The target was an acyl-CoA thioesterase from Actinomycetota, possibly a single domain of it: MTDVDLTDPGGYRHWVAETVRFSDTDMVGHVNNVAFAAYVETGRVAYGMALASEAFDAGTRLNVVLRRLELDFVAEAHYPARLRVGSRLLRLGRTSYTIGTGVFADDRCLATSVGVLVVVGPDGPMPIGGRAREVMTAALP

The starting binder was a nanobody, numbered here sequentially along the chain: DVQLQASGGGSVQAGGSLRLSCVASQNISDMLFMGWYRQVPGSQRERVALILNGKLLYAGSVEGRFTISRDNAKNSIYLQMNNLKPEDSAVYYCRAMFGSDYWGQGTQVTVSS

Modelled complex:
Amino acid sequence: MTDVDLTDPGGYRHWVAETVRFSDTDMVGHVNNVAFAAYVETGRVAYGMALASEAFDAGTRLNVVLRRLELDFVAEAHYPARLRVGSRLLRLGRTSYTIGTGVFADDRCLATSVGVLVVVGPDGPMPIGGRAREVMTAALP
Amino acid sequence: DVQLQASGGGSVQAGGSLRLSCVASQNISDMLFMGWYRQVPGSQRERVALILNGKLLYAGSVEGRFTISRDNAKNSIYLQMNNLKPEDSAVYYCRAMFGSDYWGQGTQVTVSS
């Protein structure tokens, strides 16, 4: 994790578009911090779904909960702006995994995030094994 | 919007070889994963081979016989299929993931005894 530079757009292979809304800005015209959490969520959820499409068979019910979210605010953003949100896998634990995210205007990094997610089954946290573990291990740096 | 064009299918006798190609309409170096899948009528689409983060994953039934590769300069991925068996007969589809999920139209592979 410490060797990964989340501010480098070259480190991401999964991207989604986001658009800054006027309502995302504060009285000084800057995008507020809460809006960045929403942009990060858009990228994180889409990335998780992309990996799940290979990790699990069709029809598999999967419950994943966000246990921890860290945000670093790197530069200001303003309305209007077009953003792109990159995501990558940073760590794979027994029942958990960690997604790194970067929010960019073109190549300029605005924010980064680290999110820890837990796979939850009927009896609580569930081990990541089999094909899912193979796919997610391949997604690691 | 990414367009994928698969080609290289055909008929071959058991033990033979074929090479499938899939050309993308844009740069493939940034994609999360690309791969090959196959389907016989009435069955679910089966995972064959995948390039994910530069790492290669194969279905057990084809490991040692099939090789997936890519050429970023040509925006293409390939599936080299050696020692083909009748059970390899299927429509082969290429897939690419880059925020969105893209599928090619497929190319028919028929292996006769």

All structures and binding outcomes were computed predictions, and none was tested by experiment.

The first variant carried Ser29Thr in CDR1, and predicted binding was reduced. Ser29 had made a backbone hydrogen bond with target Arg13, whereas the threonine only grazed that residue. The branched side chain may have shifted the loop enough to break the bond. The starting design remained the baseline.

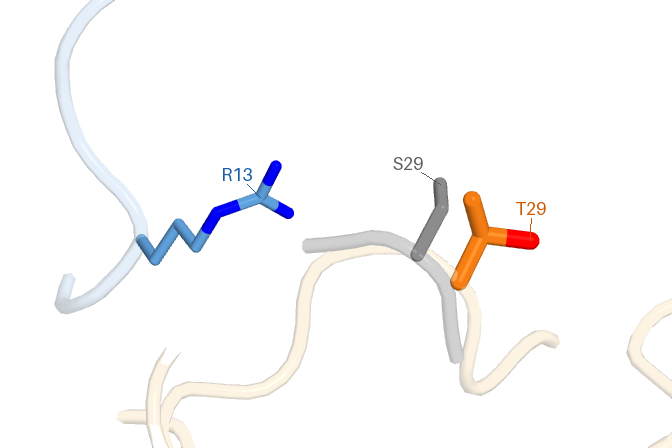
Ser29Thr beside target Arg13, with the old side chain in gray, the new one in orange and the target in blue. The close-ups each come from a single predicted structure, whose polar contacts are dashed; only those that persist from model to model count as bonds in the text.

Pairing Leu52Phe in CDR2 with Ser100Gly in CDR3 greatly reduced predicted binding. Leu52 had rested against Ala138 and Ala139 on a target helix, while Ser100 had no consistent partner. The variant could not be placed reliably on the target. A phenyl ring may have been too bulky for a close fit against the alanines, although a loosening of CDR3 by the glycine could also have contributed.

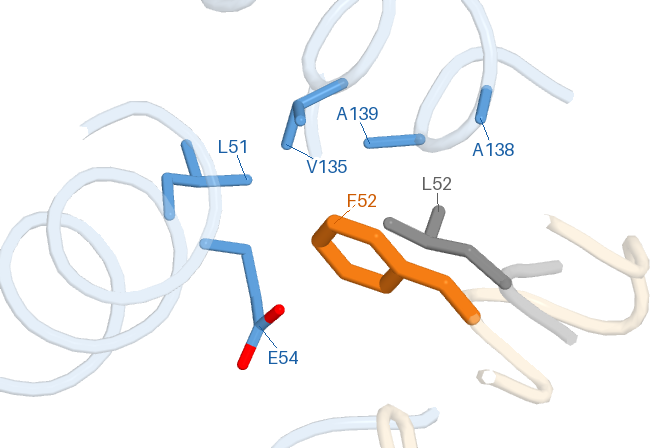
Leu52Phe with target Leu51, Glu54, Val135, Ala138 and Ala139.

With Leu50Ala in CDR2, predicted binding was again sharply reduced. Leu50 had packed against target Glu54, as had the binder's Phe33, Tyr37 and Arg47, and the alanine variant had no dependable binding mode. Cutting the side chain back to a methyl group probably left a gap in the pocket around that glutamate.

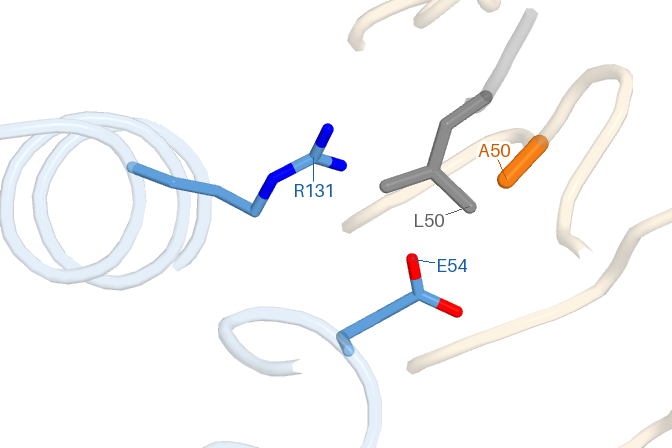
Leu50Ala with target Glu54 and Arg131.

The CDR2 mutations Leu50Asp and Lys55Gln together brought a large reduction in predicted binding. Lys55 had lain against target Ala138 and hydrogen-bonded to the backbone of Ala138 and Leu140, but the new complex was too uncertain to show what glutamine retained. The aspartate would have put a negative charge beside target Glu54, a plausible source of repulsion, though its effect was not isolated.

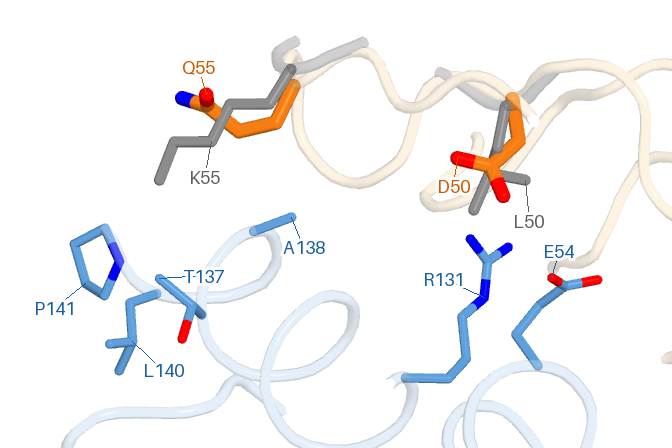
Lys55Gln and Leu50Asp, superimposed on the earlier design's pose, with target Glu54, Arg131, Ala138 and Leu140.

Next came Leu32Ser in CDR1 with Phe98Ile in CDR3, and predicted binding was strongly reduced. Leu32 had made a main-chain hydrogen bond with target Arg13 and packed against target His14 and Tyr47, while Phe98 had leaned on target Trp15. No convincing complex emerged. A small polar serine would be a poor substitute for leucine against aromatic rings, but either mutation could have been responsible.

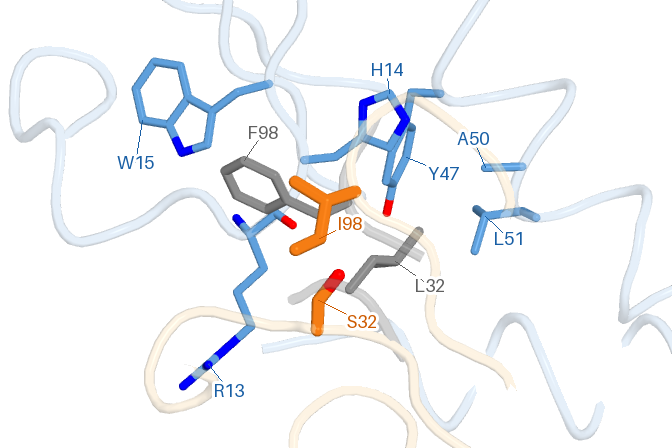
Leu32Ser and Phe98Ile, overlaid on the earlier design's pose, with target Arg13, His14, Trp15 and Tyr47.

Asn53Leu in CDR2 also reduced predicted binding by a wide margin. The asparagine had touched target Ala139 and hydrogen-bonded to the backbone of Ala139 and Leu140, where the target's C-terminal helix ended. Leucine is similar in size but has no polar group to offer an exposed backbone, which may be why the variant found no reliable position.

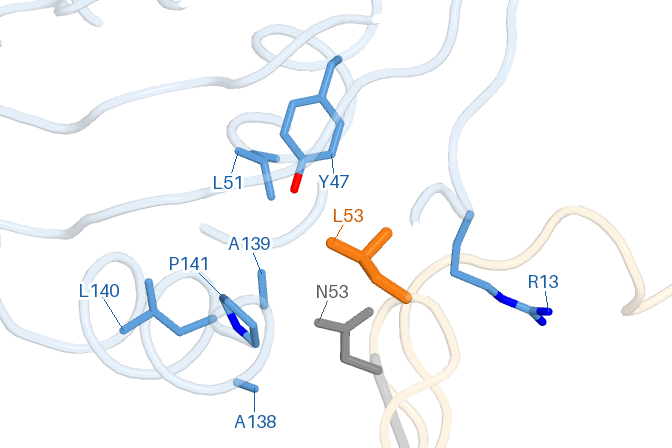
Asn53Leu with target Arg13, Tyr47, Leu51 and Ala138 through Pro141.

Met31Phe in CDR1 improved predicted binding. Both the methionine and the phenylalanine only brushed target Arg13. Elsewhere, binder Asn53 lost its hydrogen bond to the backbone of target Ala139, and binder Lys55 lost those to target Ala138 and Leu140, so the contacts did not explain the gain. The Phe31 variant became the baseline.

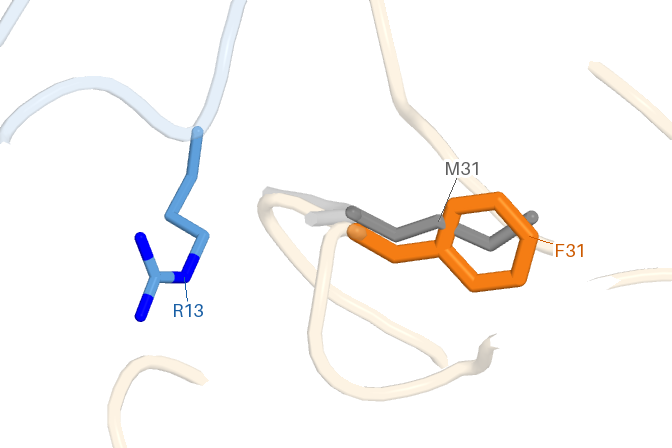
Met31Phe beside target Arg13.

On that background, Met97Tyr in CDR3 left predicted binding much reduced. The tyrosine packed against target His14 and Ala50, just as the methionine had, and binder Asn53 recovered its contact with target Ala139. However, the main-chain hydrogen bonds from binder Leu32 to target Arg13 and from binder Phe98 to target Trp15, both present in the baseline, disappeared. Binder Tyr37 also stopped packing against target Glu54, and binder Arg70 came near the similarly charged target Arg13. The rigid ring may have wedged the backbones apart where a flexible methionine could adapt.

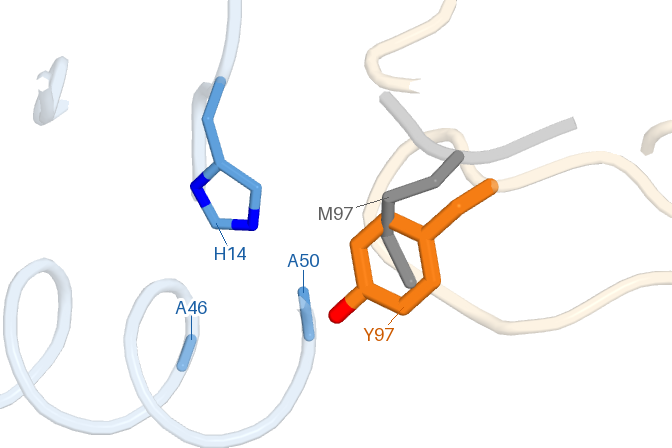
Met97Tyr with target His14, Ala46 and Ala50.

When Leu32Tyr was combined with Leu50Val, predicted binding was severely reduced. In the baseline, Leu32 sat among target Arg13, His14 and Tyr47, and Leu50 lay against target Glu54. The variant gave no trustworthy structure for comparison. Tyrosine may have been too large for the first site, valine too short for the second, or both.

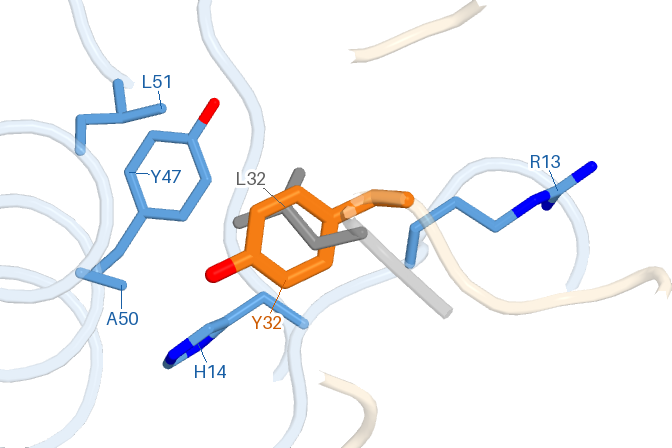
Leu32Tyr, placed on the earlier design's pose, with target Arg13, His14, Tyr47, Ala50 and Leu51.

Lys55Arg in CDR2 left predicted binding essentially unchanged. The arginine kept the lysine's packing against target Ala138 and added hydrogen bonds to the target backbone at Ala138, Leu140 and Pro141, as suits a guanidinium group near free carbonyls. Binder Asn53 regained its bond to target Ala139, while binder Arg70 approached target Arg13. The extra bonds brought no net benefit, perhaps because they competed with water at the end of the chain, and the baseline kept Lys55.

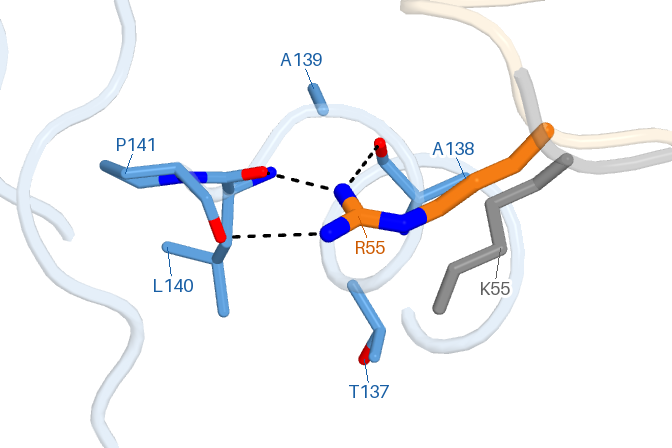
Lys55Arg with target Thr137 through Pro141.

The single mutation Leu50His greatly reduced predicted binding. The leucine's contact with target Glu54 gave way to a complex that could not be modelled with confidence. Histidine might seem a reasonable neighbour for a glutamate, but variants with alanine, aspartate, valine and histidine here had all fared badly. The simplest reading was that the site needed both the reach and the nonpolar shape of leucine.

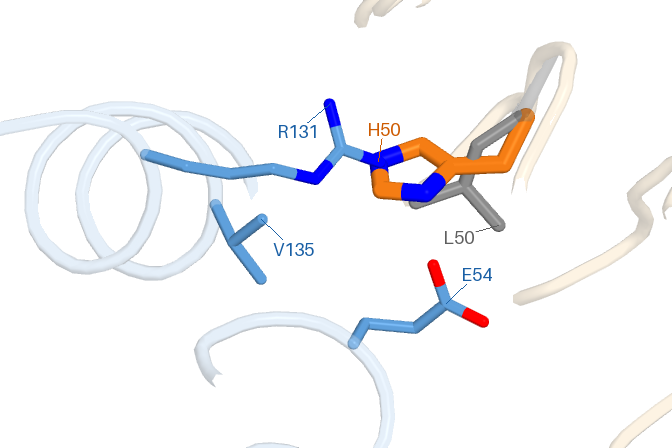
Leu50His, superimposed on the earlier design's pose, with target Glu54, Arg131 and Val135.

For the variant with Leu32Met and Leu52Ala, predicted binding was heavily reduced. Its placement on the target was uncertain, so only the old contacts offered clues. Methionine may have fitted less snugly than leucine against target Arg13, His14 and Tyr47, and alanine may have fallen short of target Ala138 and Ala139. Neither mutation was tested alone.

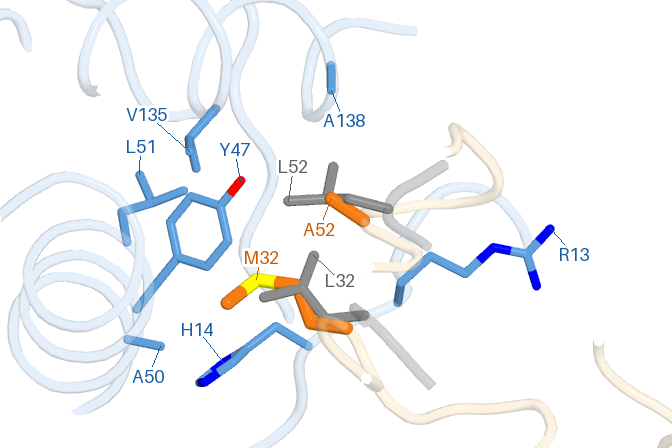
Leu32Met and Leu52Ala with target Arg13, His14, Tyr47, Val135 and Ala138.

Asp30Lys in CDR1 and Gly54Asp in CDR2 were introduced together, and predicted binding improved. Binder residue 30 made only glancing contact with target Arg13 before and after. Binder Gly54 had lacked a regular partner, but the aspartate replacing it formed a salt bridge with that arginine. Meanwhile, binder Ser29 lost its backbone bond to Arg13, and binder Asn53 switched its hydrogen bond from the backbone of target Leu140 to that of Ala139. The salt bridge was a plausible source of the gain, although the pair could not be separated. Both mutations joined Phe31 in the baseline.

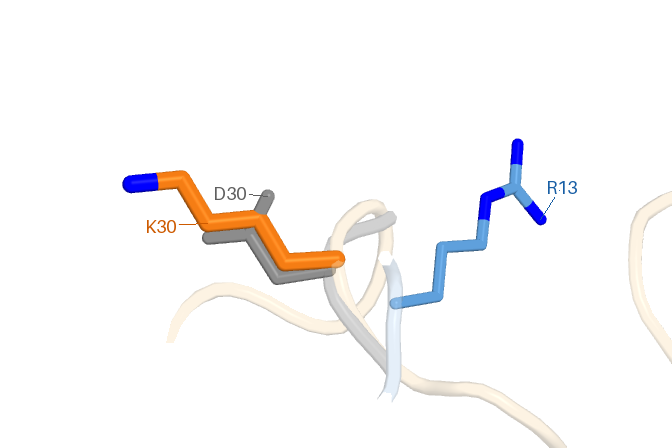
Asp30Lys beside target Arg13.

Met97Tyr was then tried on this baseline, and predicted binding was sharply reduced. As before, tyrosine preserved the packing against target His14 and Ala50, while the main-chain bond between binder Phe98 and target Trp15 was lost. Binder Leu32 also ceased to pack against target Arg13. Losing the Trp15 bond on both backgrounds supported the idea that the ring displaced the neighbouring CDR3 backbone.

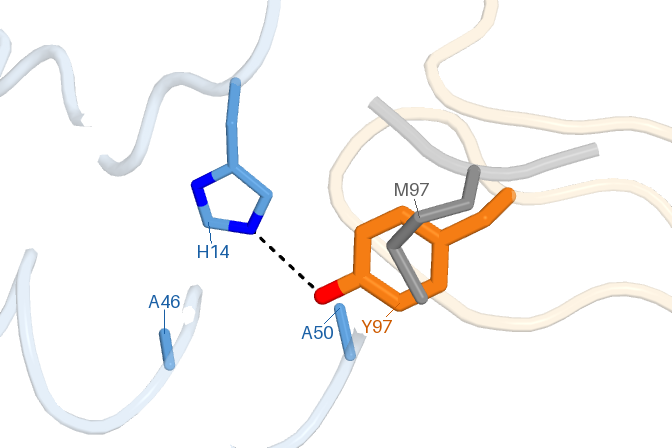
Met97Tyr alongside target His14, Ala46 and Ala50.

With Phe98Arg in CDR3, predicted binding was improved. The arginine kept the main-chain hydrogen bond to target Trp15, which evidently did not require an aromatic side chain. Elsewhere, binder Phe33 gained packing against target Ala50 and Leu51, and binder Asn53 against target Ala139. Binder Arg47 gave up its packing against target Glu54, its hydrogen bond to that residue's backbone and its salt bridge with target Asp57. Since the new side chain added no contact of its own, the gain may have come from a small reseating of the nanobody. Arg98 was kept.

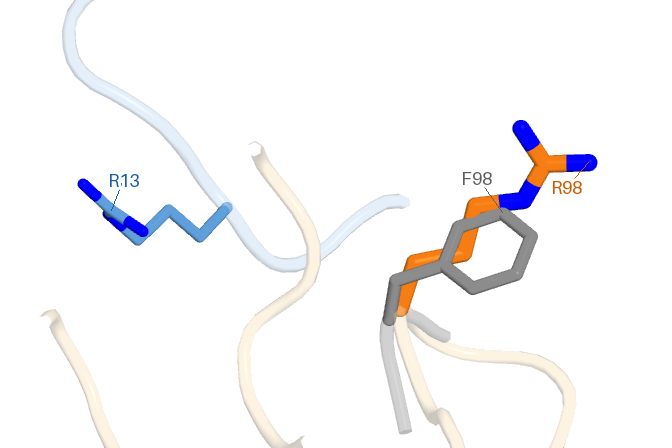
Phe98Arg with target Arg13.

The best design thus carried Asp30Lys, Met31Phe, Gly54Asp and Phe98Arg. Its interface was modelled with confidence, and its predicted binding was greatly improved over the start.

Its sequence was: DVQLQASGGGSVQAGGSLRLSCVASQNISKFLFMGWYRQVPGSQRERVALILNDKLLYAGSVEGRFTISRDNAKNSIYLQMNNLKPEDSAVYYCRAMRGSDYWGQGTQVTVSS

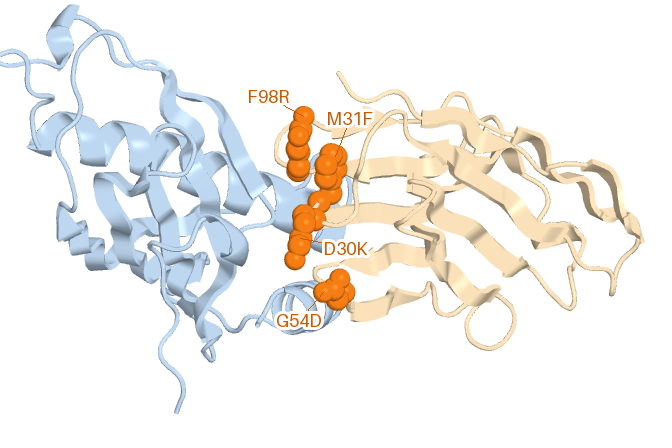
The whole final complex, with the target in pale blue, the binder in pale orange and the side chains that differ from the start as orange spheres.

Overall, the predictions favored a binder that enclosed target Glu54, with packing from Phe33 and Leu50, a hydrogen bond from Tyr37 and positive charge from Arg47 and Arg95. Along the target's C-terminal helix, the favored design offered aliphatic side chains at binder positions 52 and 57, and an amide at 53 to bond with the backbone at the helix end. Lysine and arginine served about equally at binder position 55.

Along target Arg13 to Trp15, the predictions favored main-chain hydrogen bonds from binder positions 32 and 98, with leucine at 32, a flexible methionine at 97 and arginine over phenylalanine at 98. They also preferred an aspartate at binder position 54 facing Arg13, tested only together with Lys30, and Phe31 for reasons the contacts left open. The binder mutations they argued against were threonine at 29, a shorter or polar side chain at 50, leucine at 53 and tyrosine at 97. Replacing Leu32 or Leu52 also looked costly, though that evidence came only from paired mutations.